Engineer: The target is a DUF721 domain-containing protein from the Parcubacteria group, possibly just one domain of it.

Target sequence: MDGIGKYLKRFKTLSNPQKTVAEELNAVLKEKGIPEVKLSFRDGVVYLKTHSVIKSEILLNQENILLSLNSRLEKRDIRVTRIV

Starting nanobody, numbered sequentially along the chain: QVQLQESGGGLVQAGGSLRLSCAASGSISSLNRMGWYRQAPGKQRELVAHSWLGGITSYADSVKGRFTISRDNAKNTVYLQMNSLKPEDTAVYYCNARRIIGSLSALDYWGQGTQVTVSS

Predicted structure:
Amino acid sequence: MDGIGKYLKRFKTLSNPQKTVAEELNAVLKEKGIPEVKLSFRDGVVYLKTHSVIKSEILLNQENILLSLNSRLEKRDIRVTRIV
Amino acid sequence: QVQLQESGGGLVQAGGSLRLSCAASGSISSLNRMGWYRQAPGKQRELVAHSWLGGITSYADSVKGRFTISRDNAKNTVYLQMNSLKPEDTAVYYCNARRIIGSLSALDYWGQGTQVTVSS
């Protein structure tokens, strides 16, 4: 459990960036009165999986949503560059 | 192009109920989102409820379980049923509608507001 074990514990704690991004995005969306969405996250990009009307609202507000989301993610060493 | 007219506000005792109506001057079936906002004196306007195209609704936490938003497309009207009213619900209630006209553009329409006063 030396350095590798400690490293693996930290990596295990941070090993699900998709779950973290989904939780933080949906927290931002809740503040804006937008229903919870499903998504995938890869290479800094969120891919929304939701009804088209909800997707349109999120994309309309993407700049503000990204600012709030990345502020929440700052301490997690995760950055989202785009939502699609 | 869409005009919104609220009605149904008034004075009511705590624990009582009111139903707000928002009549639109055109079809509401093409509007991406309709909703209710409220503003109490000295406070910022806050979301109460949204009705999204496709039958999706969302509510502010402070009103969940007490308020219900609904649509009647035949009457081009959106309703807010408010039950178990509290003095904290006292505010001017505004109807809002949004049409999204592209990935970066939307038209917002607002009513003039209707006063709801809940006495203790």
């Amino acid at each position: 459990m030396d350095g590798i074990g400690k490293y693996l514990k930290r990596f295990k704690t941070l090993s699900n960036p998709q779950k973290t991004v989904a939780e933080e995005l949906n927290a931002v969306l809740k503040e804006k009165g937008i229903p919870e969405v499903k998504l995938s996250f890869r290479d800094g990009v969120v891919y929304l999986k939701t009804h088209s009307v909800i997707k349109s609202e999120i994309l309309l507000n993407q700049e503000n949503i990204l600012l709030s989301l990345n502020s929440r993610l700052e301490k997690r060493d995760i950055r989202v560059t785009r939502i699609v | 192009q869409v005009q919104l007219q609220e009605s149904g506000g008034g004075l009511v005792q705590a624990g009582g109920s009111l139903r707000l109506s928002c009549a639109a001057s055109g079809s509401i079936s093409s509007l991406n989102r309709m909703g209710w906002y409220r503003q109490a004196p000295g406070k910022q306007r806050e979301l109460v409820a949204h009705s999204w195209l496709g039958g999706i609704t969302s509510y502010a936490d402070s009103v969940k379980g007490r308020f219900t938003i609904s649509r009647d497309n035949a009457k081009n009207t959106v309703y807010l049923q408010m039950n178990s009213l509290k003095p904290e619900d006292t505010a001017v209630y505004y109807c809002n509608a949004r049409r999204i006209i592209g990935s970066l553009s939307a038209l917002d329409y607002w009513g003039q507001g209707t006063q709801v006063t809940v006495s203790s």

Analyst: All structures and binding effects here are inferred by computation, not measured.

Engineer: Ala106, in the binder's CDR3, rests against the target's Leu60. Does Ala106Val damage the interface?

Analyst: Yes, binding likely suffers, and the starting design remains the reference. The mutant has no reliably predicted binding arrangement, so its contacts are unknown. Valine branches right next to the backbone and may need more room than this spot offers.

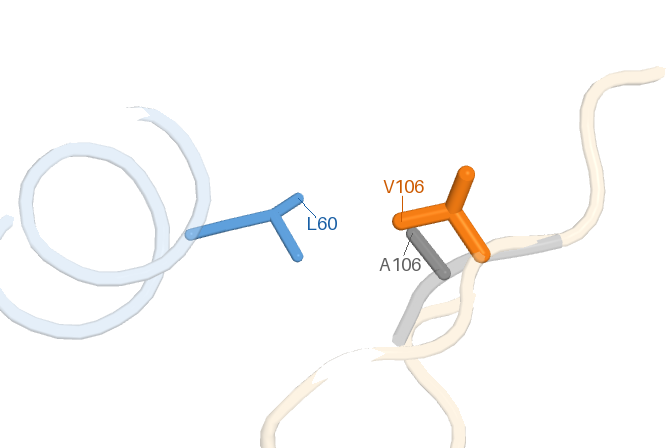
Ala106Val near Leu60, with the old side chain in gray, the new one in orange and target residues in blue. In every panel, a dashed line is a polar contact in that particular model; the text follows the consensus of the predictions, so the two can differ.

Engineer: The binder's Thr57, in CDR2, only grazes the target's Pro35. Should the Thr57Ile mutant bind worse than the reference?

Analyst: No, it should bind about the same, so threonine stays. Isoleucine makes no consistent contact with the target, and its extra hydrophobic surface probably has nothing to be buried against.

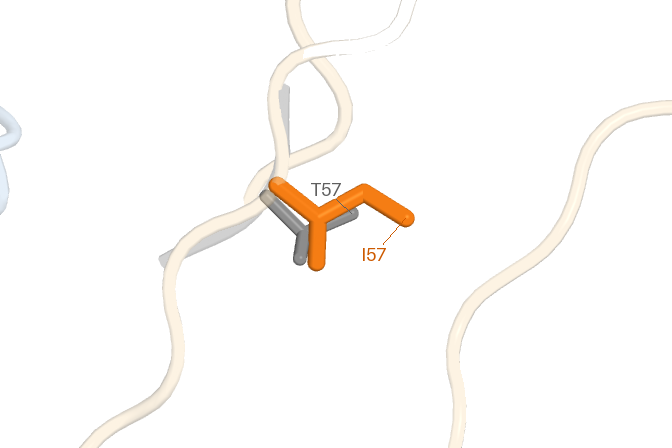
Thr57Ile, with no target residue close enough to be drawn.

Engineer: Back to the binder's Ala106 and its contact with the target's Leu60. Will Ala106Leu let the binder engage more strongly?

Analyst: No, the prediction is less strongly, and alanine is kept. Leucine still meets Leu60, but over in CDR2 the binder's Leu53 loses the target's Val53. With both valine and leucine faring worse, I infer that extra bulk here disturbs how the binder sits.

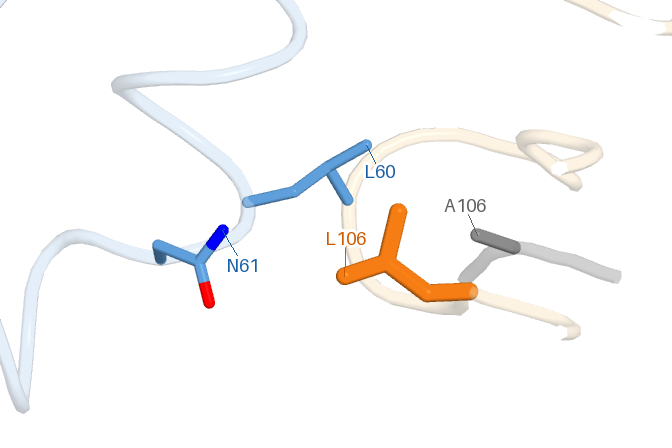
Ala106Leu beside the target's Leu60 and Asn61.

Engineer: That CDR2 residue, Leu53, lies against the target's Val53 in the reference. Summarise the binding consequence of Leu53Met.

Analyst: Essentially unaltered predicted binding, so the reference stands. Methionine touches Val53 too. It is hydrophobic and close to leucine in size, which seems sufficient for this contact.

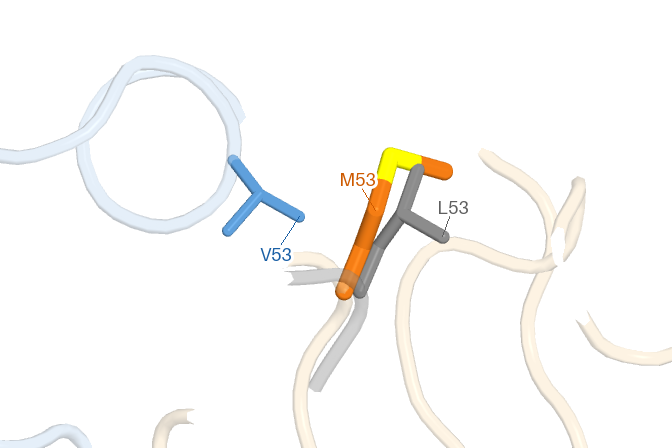
Leu53Met next to the target's Val53.

Engineer: Arg33, in the binder's CDR1, forms a salt bridge with the target's Glu57. Does Arg33Tyr harm the interface?

Analyst: Yes, binding likely suffers badly, and arginine stays. No dependable complex emerges for this mutant. Tyrosine has no positive charge to offer the glutamate, which suggests that the salt bridge is an important anchor.

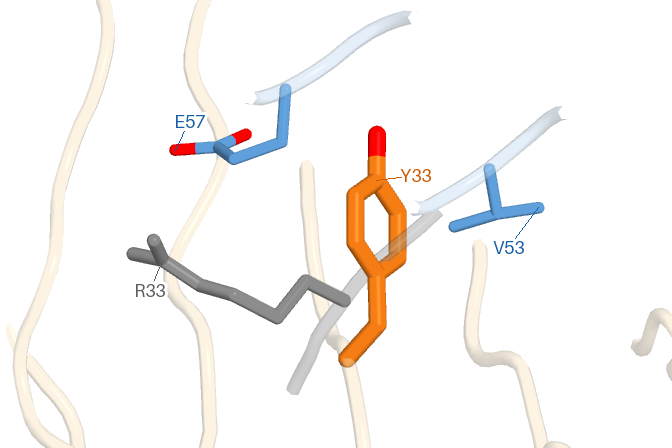
Arg33Tyr with the target's Val53 and Glu57.

Engineer: The binder's Trp52, in CDR2, contacts the target's Ile34, Pro35, Val53, Ile54 and Glu57. Should the Trp52Phe mutant bind worse than the reference?

Analyst: No, it should bind better, and it becomes the reference. Phenylalanine gives up Ile34 but keeps the other neighbours. The contacts alone don't explain the gain, though a smaller, wholly nonpolar ring may settle more easily into this mostly hydrophobic patch.

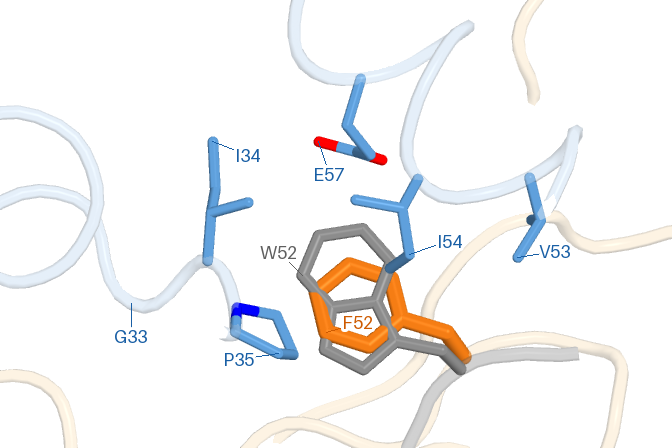
Trp52Phe among the target's Gly33, Ile34, Pro35, Val53, Ile54 and Glu57.

Engineer: In that reference, the binder's CDR3 residue Ile100 sits against the target's Ser56 and Leu60. Will Ile100Gln make it engage more strongly?

Analyst: No, about as strongly in the prediction, so it isn't carried forward. Glutamine only brushes Ser56 and no longer meets Leu60. Isoleucine's packing apparently contributes little, and a polar group alone brings no gain.

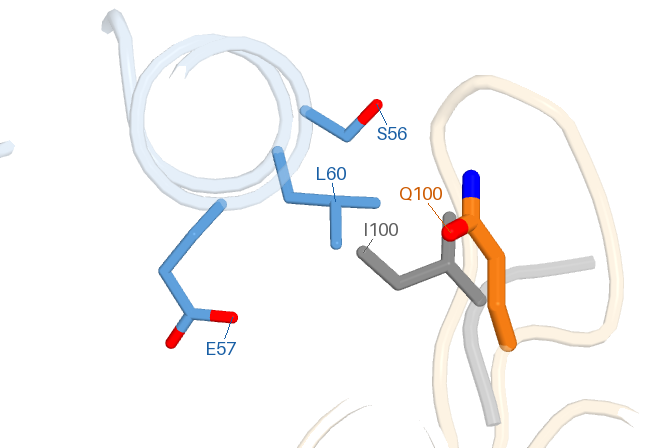
Ile100Gln near the target's Ser56, Glu57 and Leu60.

Engineer: Arg98, in the binder's CDR3, also makes a salt bridge with the target's Glu57. Summarise what Arg98Tyr does to binding.

Analyst: Reduced predicted binding, so Arg98 is retained. Tyrosine lies against Glu57 and Leu60, but that packing doesn't appear to repay the lost charge pairing. The glutamate seems to favor having arginines from both CDR1 and CDR3.

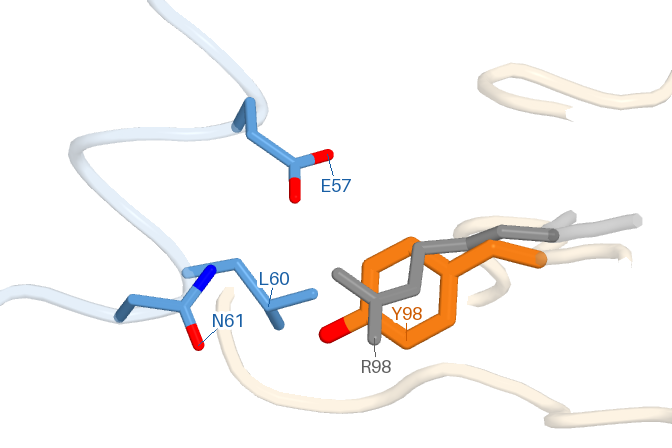
Arg98Tyr beside the target's Glu57, Leu60 and Asn61.

Engineer: The binder's Ser58, in CDR2, hydrogen-bonds to the backbone of the target's Gly33 and touches Pro35. Does Ser58Asn damage the interface?

Analyst: No, binding likely holds, without a gain that would change the reference. Asparagine reproduces both the hydrogen bond and the Pro35 contact, so these small polar residues seem to do the same job.

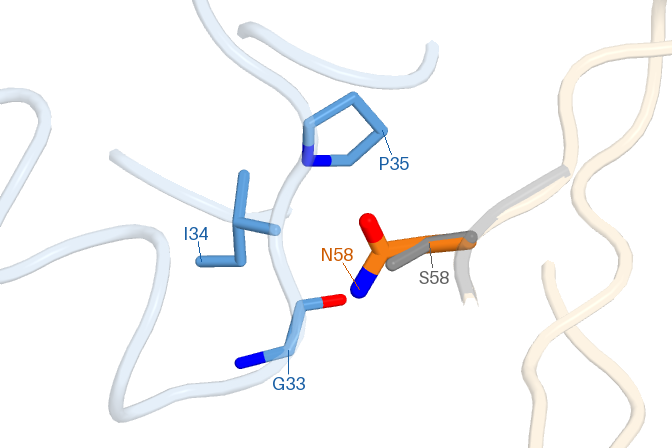
Ser58Asn at the target's Gly33, Ile34 and Pro35.

Engineer: Nearby in CDR2, the binder's Ile56 nestles against the target's Pro35, His51 and Ile54. Should Ile56Tyr bind worse than the reference?

Analyst: No, it should be about level, and isoleucine stays. Tyrosine keeps His51 and Ile54 while trading Pro35 for the target's Val53. The binder's Ser58 also loses its hydrogen bond to Gly33 and simply rests against it. These changes may roughly cancel.

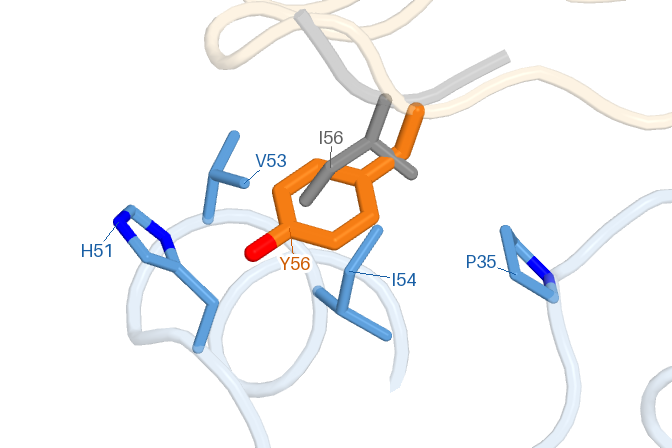
Ile56Tyr with the target's Pro35, His51, Val53 and Ile54.

Engineer: Take the same Ile56, with the same target neighbours. Will Ile56Val let the binder engage more strongly?

Analyst: No, it is expected to engage less strongly and is dropped. Valine still touches Pro35 and Ile54 but falls short of His51. Isoleucine and tyrosine both reach that histidine, so side-chain length probably matters here.

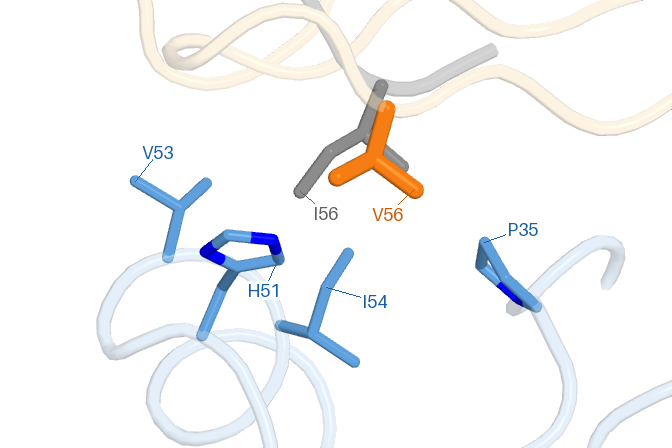
Ile56Val with the target's Pro35, His51, Val53 and Ile54.

Engineer: The binder's Ile100 still meets the target's Ser56 and Leu60. Summarise the binding consequence of Ile100His.

Analyst: Enhanced predicted binding, so the reference now carries Trp52Phe + Ile100His. Histidine lets go of Leu60, but it lies against Ser56 and Glu57 and hydrogen-bonds to the glutamate. Glutamine is polar too, yet made no such bond. The more rigid ring plausibly holds a donor where Glu57 can use it.

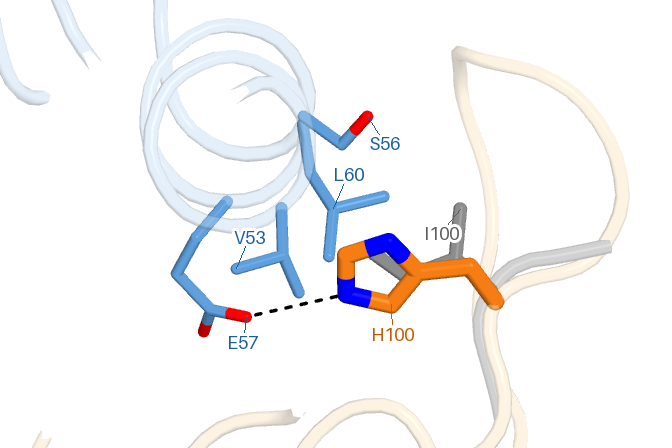
Ile100His among the target's Val53, Ser56, Glu57 and Leu60.

Engineer: With His100 in place, the binder's Ile56 contacts the target's Pro35, His51 and Ile54. Does Ile56Tyr hurt the interface in this setting?

Analyst: No, binding likely holds, and the reference is unchanged. Tyrosine retains His51 and Ile54 but not Pro35. The binder's Phe52 picks up the target's Ile34, while Ser58 again exchanges its Gly33 hydrogen bond for plain contact. The larger ring seems to reshuffle CDR2's contacts without net benefit.

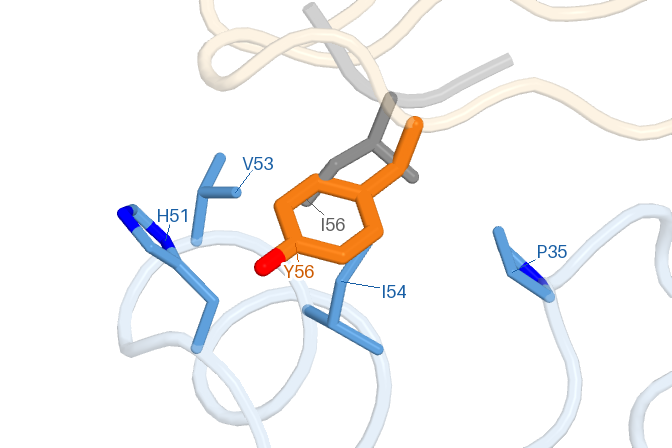
Ile56Tyr in the His100 background, near the target's Pro35, His51, Val53 and Ile54.

Engineer: The target's Glu57 now has a bond from His100 as well as its salt bridge with the binder's Arg33. Should Arg33Tyr bind worse than this reference?

Analyst: Yes, it should be far worse, so Arg33 remains. Tyrosine touches Glu57 but cannot pair with its charge. Contacts also vanish elsewhere: the binder's His50 with Gly33, its Phe52 with Glu57 and its Ala106 with Leu60. I infer that this arginine helps seat the whole interface and that His100 cannot stand in for it.

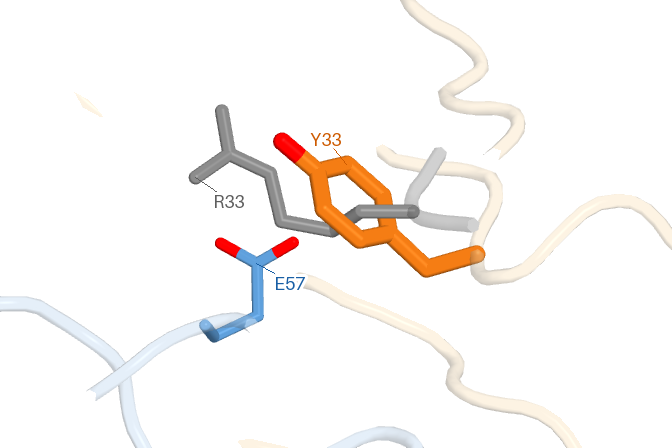
Arg33Tyr in the His100 background, beside the target's Glu57.

Engineer: The binder's Phe52 is surrounded by the target's Pro35, Val53, Ile54 and Glu57. Will Phe52Arg give stronger engagement?

Analyst: No, it is predicted to be much weaker, and phenylalanine is kept. The mutant's placement on the target is too uncertain to read contacts from. Although Glu57 is close, the other neighbours are nonpolar, and burying a charge among them is probably costly.

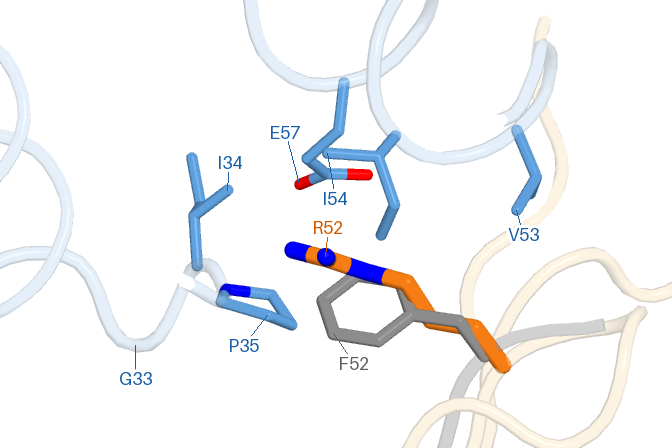
Phe52Arg laid onto the earlier design's pose, with the target's Gly33, Ile34, Pro35, Val53, Ile54 and Glu57.

Engineer: Leu104, in the binder's CDR3, just skims the target's Leu60. Summarise the effect of Leu104Ile on binding.

Analyst: No real change in predicted binding, so leucine stays. Isoleucine's contact with Leu60 is equally faint. Reshaping a side chain at the rim of the interface presumably alters little buried surface.

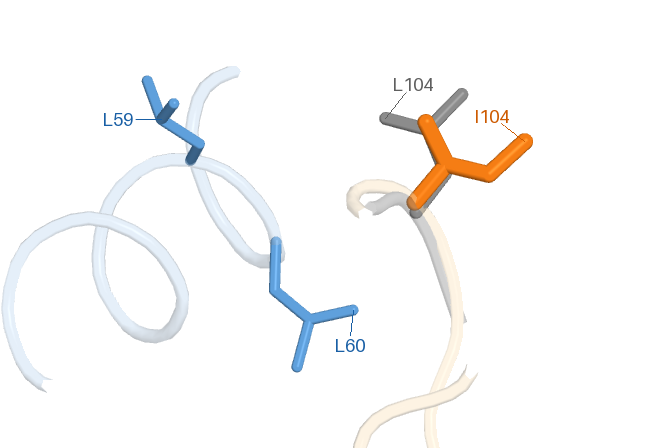
Leu104Ile near the target's Leu59 and Leu60.

Engineer: The binder's Ser58 has its hydrogen bond to the backbone of the target's Gly33 and its contact with Pro35. Does Ser58Trp damage the interface?

Analyst: No, it likely benefits binding, and the substitution joins the reference. The hydrogen bond goes, but tryptophan spreads across the target's Lys30, Gly33, Ile34 and Pro35. The binder's His100 also gains contact with Leu60. Covering the target's loop with a broad ring appears to be worth more than the bond that serine or asparagine makes.

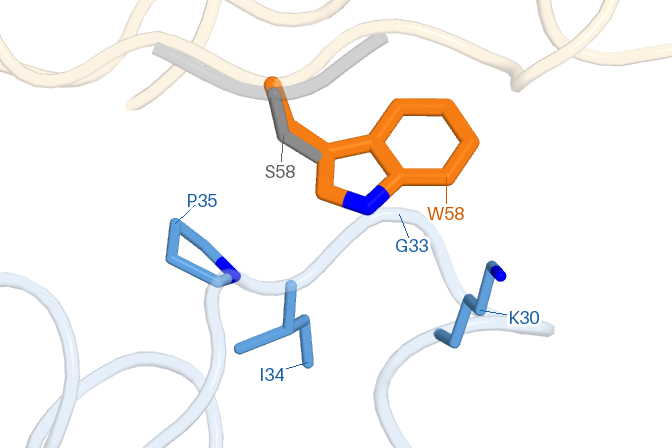
Ser58Trp with the target's Lys30, Gly33, Ile34 and Pro35.

Engineer: Starting from that Trp58, which spans the target's Lys30, Gly33, Ile34 and Pro35, should Trp58Thr bind worse than the reference?

Analyst: Yes, worse in the prediction, so tryptophan stays. Threonine restores the hydrogen bond to the Gly33 backbone and touches Gly33 and Pro35, but it misses Lys30 and Ile34. The binder's Leu53 also loses the target's Val53. This supports the idea that coverage matters more here than the hydrogen bond.

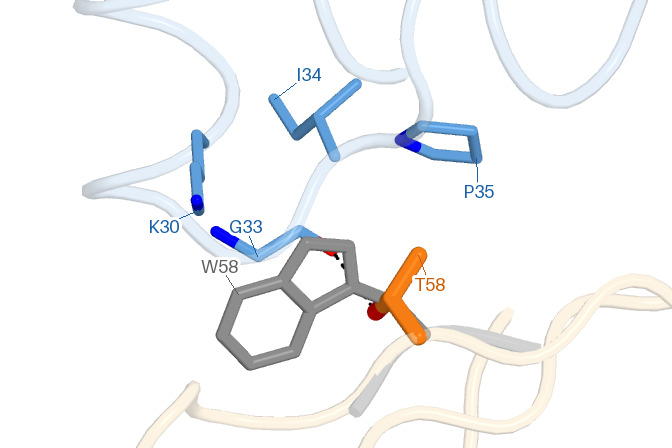
Trp58Thr with the target's Lys30, Gly33, Ile34 and Pro35.

Engineer: The binder's Leu104 still makes only glancing contact with the target's Leu60. Will Leu104Tyr let it engage more strongly?

Analyst: No, it is expected to engage about as strongly, and the reference stands. Even this larger ring hardly reaches Leu60, so the position probably lies too far out to contribute much.

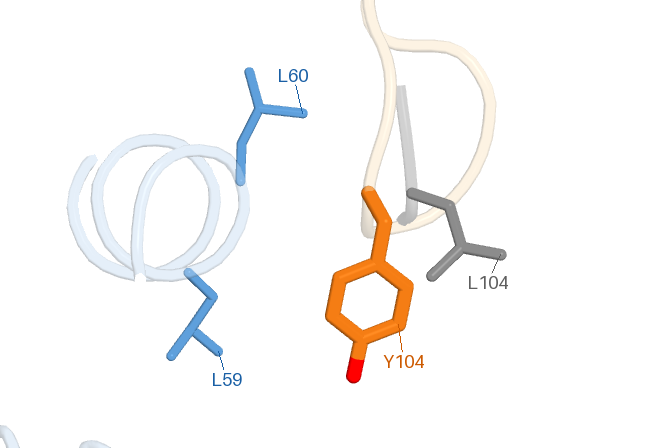
Leu104Tyr near the target's Leu59 and Leu60.

Engineer: Which design comes out best overall?

Analyst: The one carrying Trp52Phe + Ser58Trp + Ile100His. It is predicted to bind far better than the starting nanobody, with a confidently modelled interface.

Its sequence is: QVQLQESGGGLVQAGGSLRLSCAASGSISSLNRMGWYRQAPGKQRELVAHSFLGGITWYADSVKGRFTISRDNAKNTVYLQMNSLKPEDTAVYYCNARRHIGSLSALDYWGQGTQVTVSS

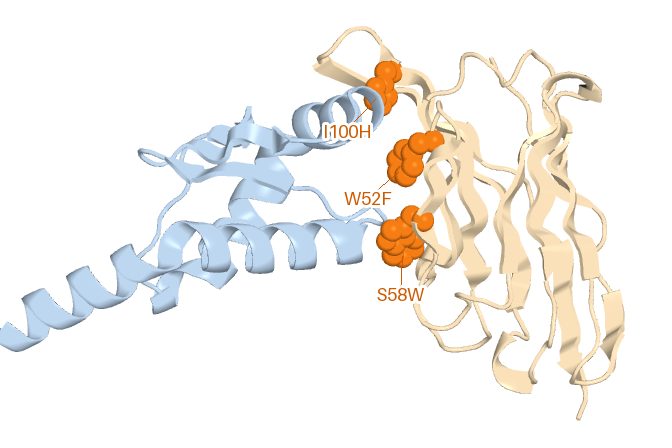
The whole final complex, with the target in pale blue, the binder in pale orange and the side chains that differ from the start as orange spheres.

Engineer: What does this target want from a binder?

Analyst: The predictions favor positive charge and hydrogen bonding around the target's helical Glu57. The binder's Arg33 and Arg98 supply salt bridges, and His100, in the final model, hydrogen-bonds to both Glu57 and Ser56 of the target.

Next to that, they favor well-fitted nonpolar side chains from CDR2. Binder position 52 does best with phenylalanine against the target's Pro35, Val53 and Ile54. Position 58 does best with tryptophan lying across Lys30 and the loop from Gly33 to Pro35. Position 56 seems to need the reach of isoleucine or tyrosine to meet the target's His51, and position 53 accepts leucine or methionine. The binder's His50 bonds to the target's Gly33 backbone and its framework Asp61 pairs with Lys30, though neither is tested by substitution.

Binder positions 57 and 104 offer no predicted gain from the substitutions tried. The predictions argue against trading either arginine for tyrosine, putting arginine at 52, shortening 56 to valine, shrinking Trp58 to threonine, or enlarging Ala106 where it meets the target's Leu60.